The target is a FeoA-like domain-containing protein from Rhodospirillaceae, of a family associated with ferrous iron transport. Its site spans an extended N-terminal stretch, neighbouring strands, a glycine-rich loop and helical surfaces.

Target sequence: MTHLSPQTSQGQTAPVTVRALPLGEAREGDVVRVITFRGGGRAVEELLAAGLTPGRVCSVAGMGPGGAVLVDFEGRRLAIGGNVARDIWVRLVGA

Starting nanobody: QVKLQESGGGLVQPGESLTLSCAVSVRDFDRFALGWYRQAPGKQREMVASINTFGLTSYLDSVKGRFTVSRDNTKNTVKLQMNSLKPEDTAIYYCNALKLGGGNAEDYWGQGTQVTVSS

Here is the predicted structure of the unmutated complex.
């Protein structure tokens, strides 16, 4: 059987070159940039109000049980519960 | 497979407006988080505006009140309305689409469209 014409998507201009990860999977000492929140709701609204907004750079000051994360940004320290930290997507800075 | 195509850039005078548009060739567009980034010569690329799958928007402080991001899930487009343009807004503007998965997310980027605000 002759091969099918290549079902190629090559020539796409936007290959994935940088990986995003959930904040809950970051490590202590990482510097990250917030990309997006999965979904909405009260927890997201509270984080936005606290200044943890898309585009913000923060450092991971510590990790806790259940994937909880302690972050520093703009001279502030914020504790984020594990369930919420899984919904915050970030990219490592300088990596 | 995933293709992003920006349009709407150009040369304008300070105080004028432009609308950027990005067509995203996917079948599950409503599951992508979308954003606009810009990069001026000699500077790092910065996030200008974002809109998540829920419709929640966020903006770079310097553009807040002047720029508006919106999405049209029936046309698979994301738009950036840019009002009161300043020379500092001169940059290549990039569309970004982020598909969220289990432990990984995939970023997709357009090739960019030039916006030049003359002084």
């Amino acid at each position: 059987m002759t091969h099918l014409s290549p079902q190629t998507s090559q020539g796409q201009t936007a290959p994935v070159t940088v990986r995003a990860l959930p904040l809950g999977e970051a490590r202590e000492g990482d510097v990250v940039r917030v990309i997006t929140f999965r979904g909405g709701g009260r927890a997201v609204e509270e984080l936005l109000a606290a200044g943890l907004t898309p585009g913000r750079v923060c450092s991971v000051a510590g990790m806790g049980p259940g994937g909880a994360v302690l972050v520093d940004f703009e001279g502030r320290r914020l504790a984020i519960g594990g369930n919420v930290a899984r919904d915050i997507w970030v990219r490592l800075v300088g990596a | 497979q995933v293709k992003l195509q920006e349009s709407g850039g150009g040369l304008v005078q300070p105080g004028e407006s432009l609308t950027l548009s990005c067509a995203v060739s996917v079948r599950d567009f409503d599951r992508f988080a979308l954003g606009w980034y810009r990069q001026a010569p000699g500077k790092q690329r910065e996030m200008v505006a974002s809109i998540n799958t829920f419709g929640l928007t966020s903006y770079l402080d310097s553009v807040k009140g002047r720029f508006t991001v919106s999405r049209d899930n029936t046309k698979n487009t994301v738009k950036l309305q840019m009002n009161s343009l300043k020379p500092e807004d001169t940059a290549i503007y990039y569309c970004n689409a982020l598909k969220l998965g289990g432990g990984n997310a995939e970023d997709y980027w357009g090739q960019g469209t030039q916006v030049t605000v003359s002084s």

All structures and binding outcomes here are computed predictions, not measurements. Residues are numbered sequentially along each chain, not by an antibody scheme, and every edit is to the binder. The starting nanobody, which has no reliable placement on the target, begins as the best design so far.

## Candidate 1

Problem: What follows from S58V in CDR2 with G102T and Y108I in CDR3?

Solution: The candidate is predicted to bind more weakly. Neither it nor the start is reliably placed, so contacts cannot explain why.

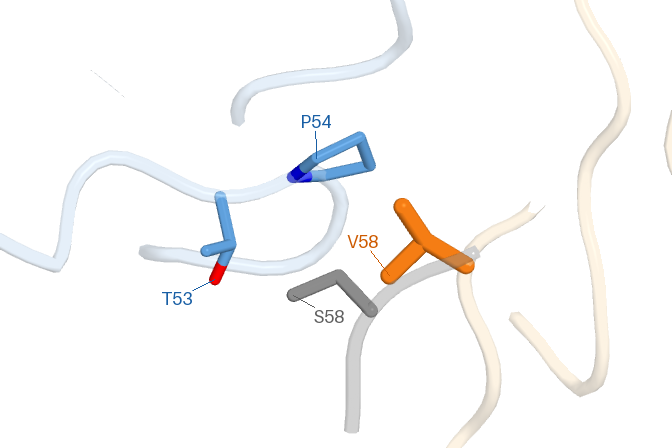
S58V near target T53 and P54, with the old side chain gray, the new one orange and target residues blue. In every panel, a dashed line is a polar contact in that particular model; only those that persist from model to model count as bonds in the text.

## Candidate 2

Problem: How does L98F alone, in CDR3, affect the starting design?

Solution: It is predicted to destabilize the complex. The pose stays uncertain, leaving the aromatic ring's role unclear.

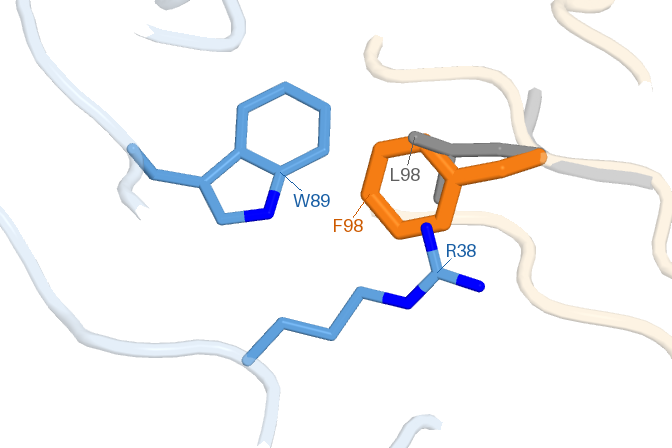
L98F near target R38 and W89, with the old binder laid onto the new pose.

## Candidate 3

Problem: What do L100Y and D107R do in CDR3?

Solution: Weaker binding is predicted, again without a dependable pose to interpret. The start remains the best design so far.

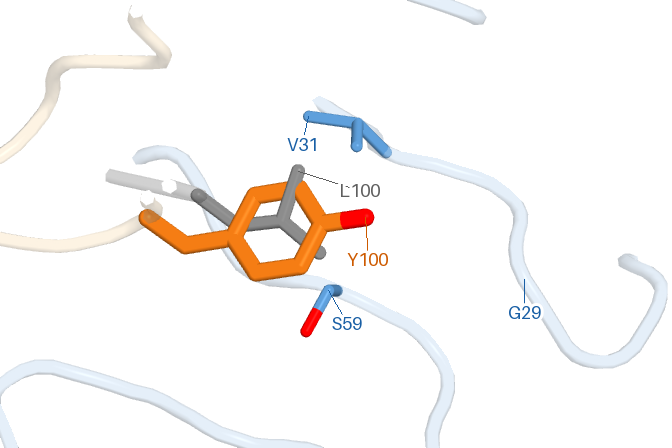
L100Y near target G29, V31 and S59, with the old binder laid onto the new pose.

## Candidate 4

Problem: How does S50Y in CDR2 fare with L100V in CDR3?

Solution: The candidate is predicted to bind far more tightly, and both edits are carried forward. A well-defined pose appears. Binder Y50 rests against target T36 and P54 and hydrogen-bonds to T36 and the F37 backbone, while binder V100 meets target T36, R38 and W89. Tyrosine plausibly supplies reach and surface that serine lacks, and valine a compact fit, but their contributions cannot be separated.

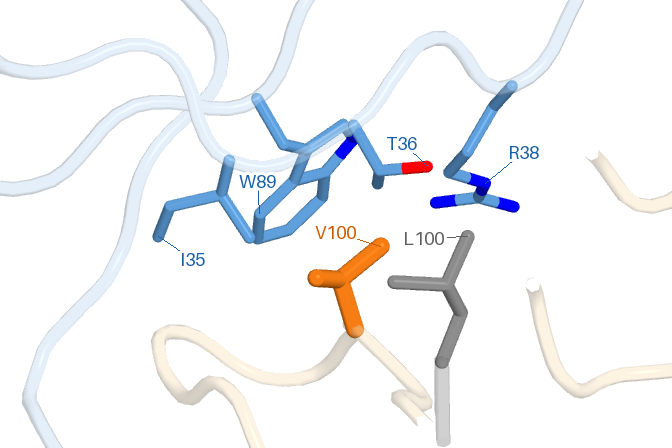
L100V beside target I35, T36, R38 and W89.

## Candidate 5

Problem: What happens with N52T in CDR2 plus V100T and D107L in CDR3?

Solution: These edits are predicted to destabilize the complex. Binder N52 hydrogen-bonds to the backbone of target F37 and G39, whereas threonine only grazes F37. Binder T100 loses target R38, and binder L56 loses target L48. L107 keeps its backbone bond to target V16. The lost hydrogen bonds are a plausible cause, though not isolated.

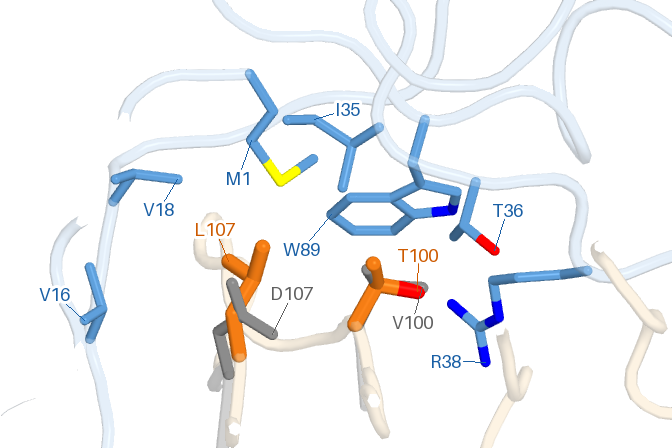
V100T and D107L among target V16, T36, R38 and W89.

## Candidate 6

Problem: What is the effect of A105V and Y108H in CDR3?

Solution: The pair is predicted to bind more weakly. Binder V105 keeps its backbone bond to target V18 and adds packing there. However, binder H108 touches only target P15, where tyrosine also covers T13, so the smaller ring may cost more than valine adds.

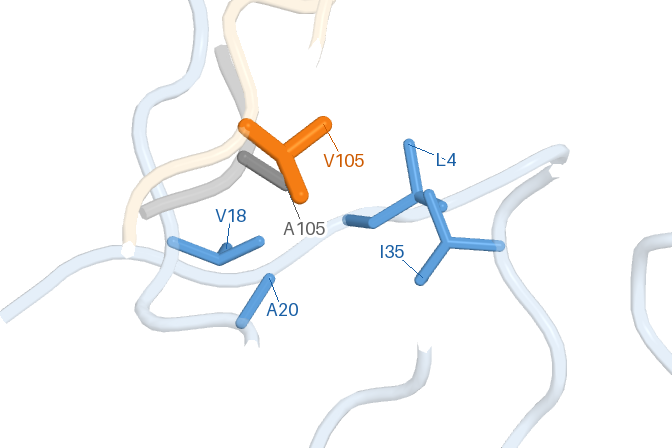
A105V beside target L4, V18, A20 and I35.

## Candidate 7

Problem: How does the complex respond to V100Y and D107N in CDR3?

Solution: They are predicted to destabilize it severely. The binder no longer has a reliable pose. Tyrosine may be too bulky for valine's place against target T36, R38 and W89, although D107N could contribute.

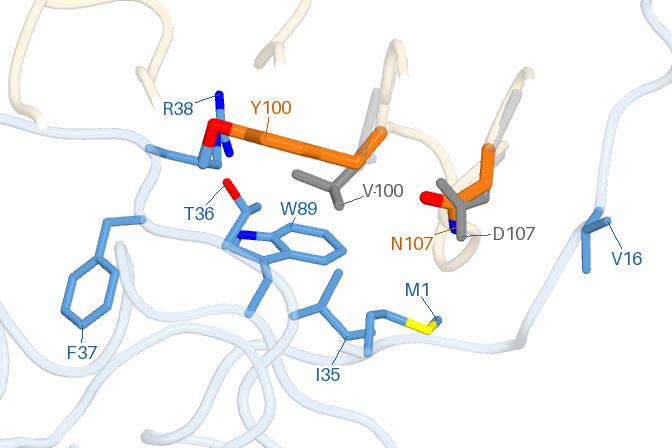
V100Y and D107N near target V16, T36, R38 and W89.

## Candidate 8

Problem: What does F54N do in CDR2?

Solution: Predicted binding is about unchanged, and the edit is not kept. Asparagine still touches target G39 but loses R38, suggesting that the ring's contact with that arginine contributes little.

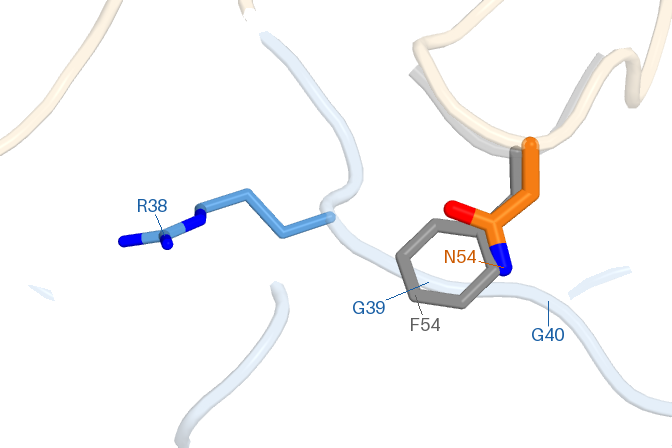
F54N beside target R38, G39 and G40.

## Candidate 9

Problem: What comes of V100M and A105L in CDR3?

Solution: This candidate is predicted to bind more weakly. Methionine retains target T36 and R38 but loses W89, while leucine keeps alanine's contacts and adds target A20. Packing against the tryptophan may matter more than that addition.

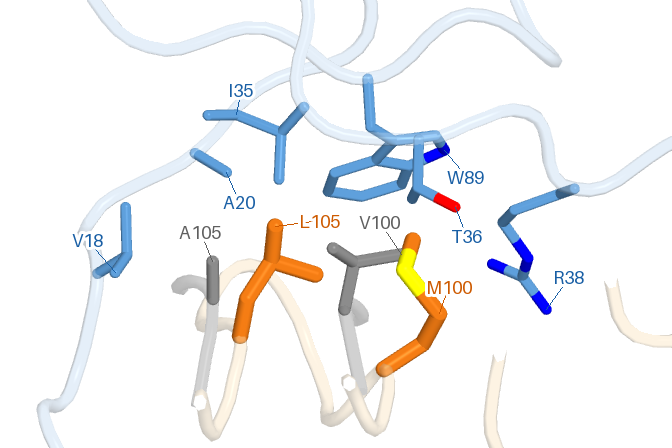
A105L and V100M among target V18, A20, I35, T36, R38 and W89.

## Candidate 10

Problem: How does L56I in CDR2 compare with the best design so far?

Solution: It is predicted to stabilize the complex and is carried forward. Leucine contacts target G40 and the helix residues V44, E45 and L48; isoleucine keeps all but V44. Its different branching may suit this surface, but the contacts do not explain the gain.

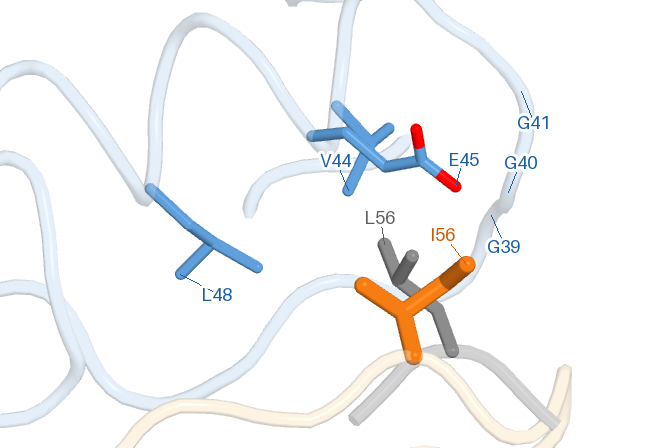
L56I beside target G40, V44, E45 and L48.

## Candidate 11

Problem: What results from V100I and A105Q in CDR3?

Solution: Binding is predicted to be far weaker, and the placement becomes uncertain. Glutamine puts a long polar group where alanine meets hydrophobic target I35, and isoleucine adds bulk beside target W89. Either could disturb the fit.

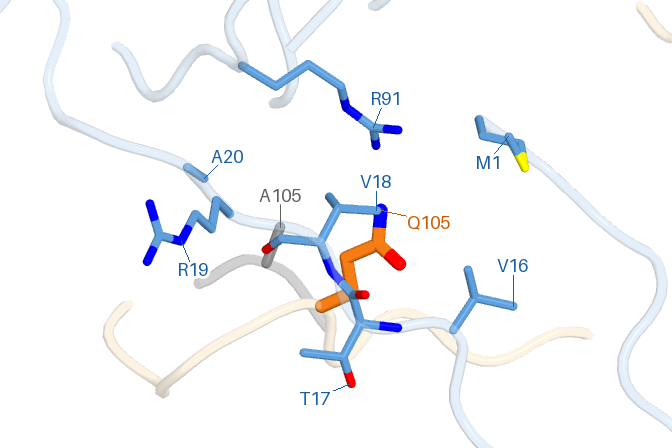
A105Q near target V16, T17, V18, R19 and A20, with the variant laid onto the earlier design's pose.

## Candidate 12

Problem: What do A33S in CDR1 and T53N in CDR2 do together?

Solution: They are predicted to stabilize the complex, and both are kept. The old residues only brush target T36 and R38, respectively. Now binder S33 hydrogen-bonds to target T36, and binder N53 to the target G39 backbone. Binder Q111 also gains a hydrogen bond to target Q7, while binder F54 leaves target R38. Replacing marginal contacts with polar bonds probably helps.

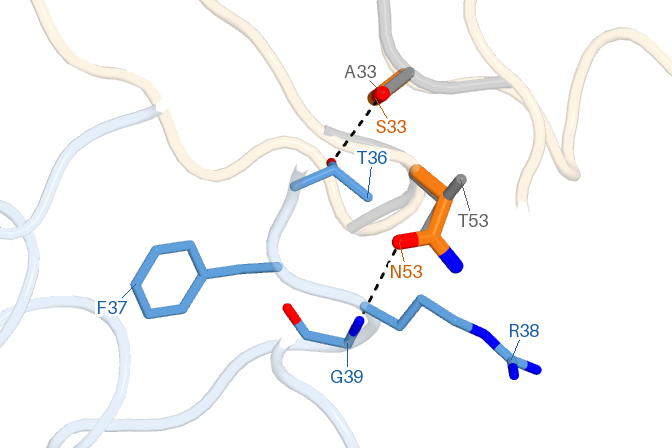
T53N and A33S beside target T36, F37, R38 and G39.

## Candidate 13

Problem: How do G103Y, E106Y and D107Q in CDR3 affect binding?

Solution: The candidate is predicted to bind more tightly and becomes the best design so far. Binder Y103 keeps glycine's backbone bond to target A20, adds packing against target L21, P22 and E25, and hydrogen-bonds to E25. Binder Y106 and Q107 preserve the contacts with target T17 and V16. Elsewhere, binder V100 loses target T36, and binder W109 its bond to target H3. Y103 offers the most visible explanation, but removing two negative charges may also count.

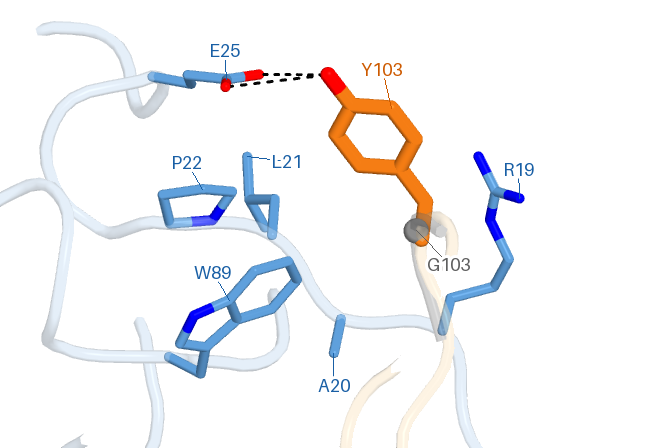
G103Y beside target A20, L21, P22 and E25.

## Candidate 14

Problem: What follows from S58T in CDR2 and V100W in CDR3?

Solution: The pair is predicted to destabilize the complex greatly. Threonine still meets target L48, and tryptophan keeps target R38 and W89 while adding T36, so the contacts do not account for the drop. Strain from the large ring is one possibility.

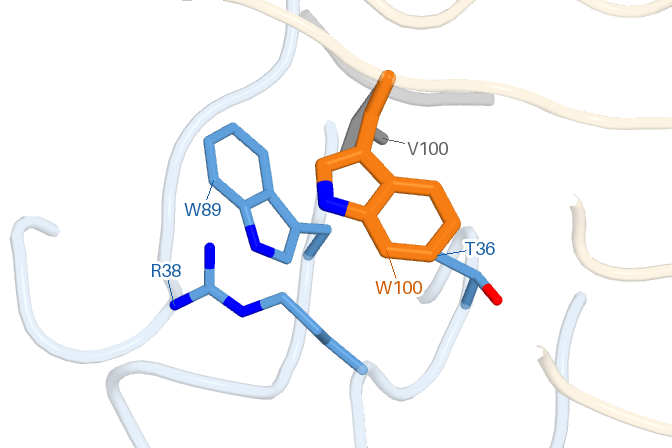
V100W beside target T36, R38 and W89.

## Candidate 15

Problem: What happens with Y50L in CDR2 and Y106D in CDR3?

Solution: The design is predicted to bind more weakly. Leucine retains target P54 but loses L48 and, lacking a hydroxyl, the hydrogen bonds to T36 and F37. Binder M47 and S58 also lose contacts. Binder D106 hydrogen-bonds to target T17 and touches P15, so the losses around position 50 seem the likelier cause.

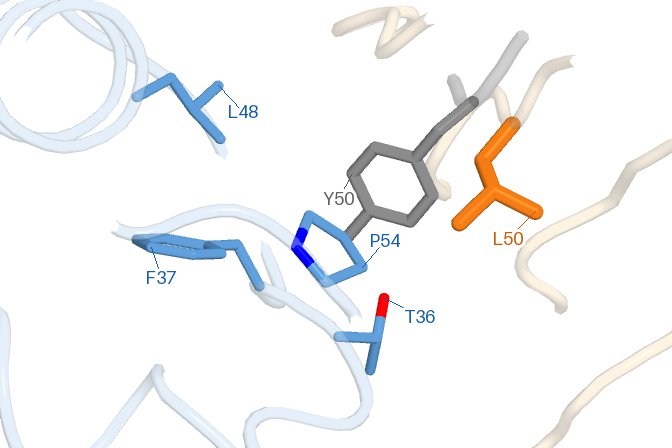
Y50L beside target T36, F37, L48 and P54.

## Candidate 16

Problem: How do F54A and I56L in CDR2 fare with L98M in CDR3?

Solution: Predicted stability is essentially the same, and the edits are not adopted. Alanine keeps target G39 but loses G40, leucine matches isoleucine's contacts, and methionine still meets target I35 and T36. Elsewhere, the binder gains packing at target T36 and loses it at L48. These positions appear tolerant, although opposing effects could cancel.

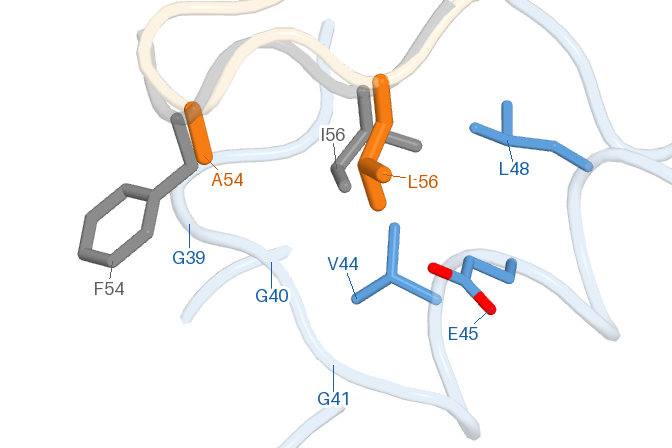
I56L and F54A beside target G39, G40, V44, E45 and L48.

## What the target wants

The best design overall carries A33S, S50Y, T53N, L56I, L100V, G103Y, E106Y and D107Q, and is predicted to bind far more tightly than the start.

Final sequence: QVKLQESGGGLVQPGESLTLSCAVSVRDFDRFSLGWYRQAPGKQREMVAYINNFGITSYLDSVKGRFTVSRDNTKNTVKLQMNSLKPEDTAIYYCNALKVGGYNAYQYWGQGTQVTVSS

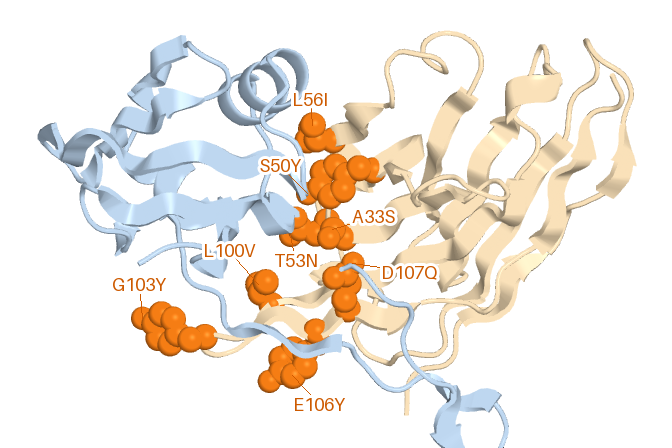
The final complex, with the target pale blue, the binder pale orange and side chains that differ from the start as orange spheres.

The predictions favor a CDR3 that pairs backbone to backbone with the target, through binder positions 103, 105 and 107 against target A20, V18 and V16. Along that stretch they favor tyrosine at 103 to reach target E25, a small alanine at 105 against target I35, and tyrosine at 108 over target T13 and P15.

Around target T36 to G39, they favor hydrogen-bonding side chains: binder S33, Y50, N52 and N53. Compact hydrophobic residues complete the modelled interface, with binder I56 against the helix and V100 against target R38 and W89. Binder position 54 appears not to need a ring.

The main changes to avoid are enlarging binder A105, removing the hydrogen bonds of Y50 or N52, and replacing V100. Every candidate that replaces this valine is predicted to bind more weakly, though each of these cautions rests on edits made in combination.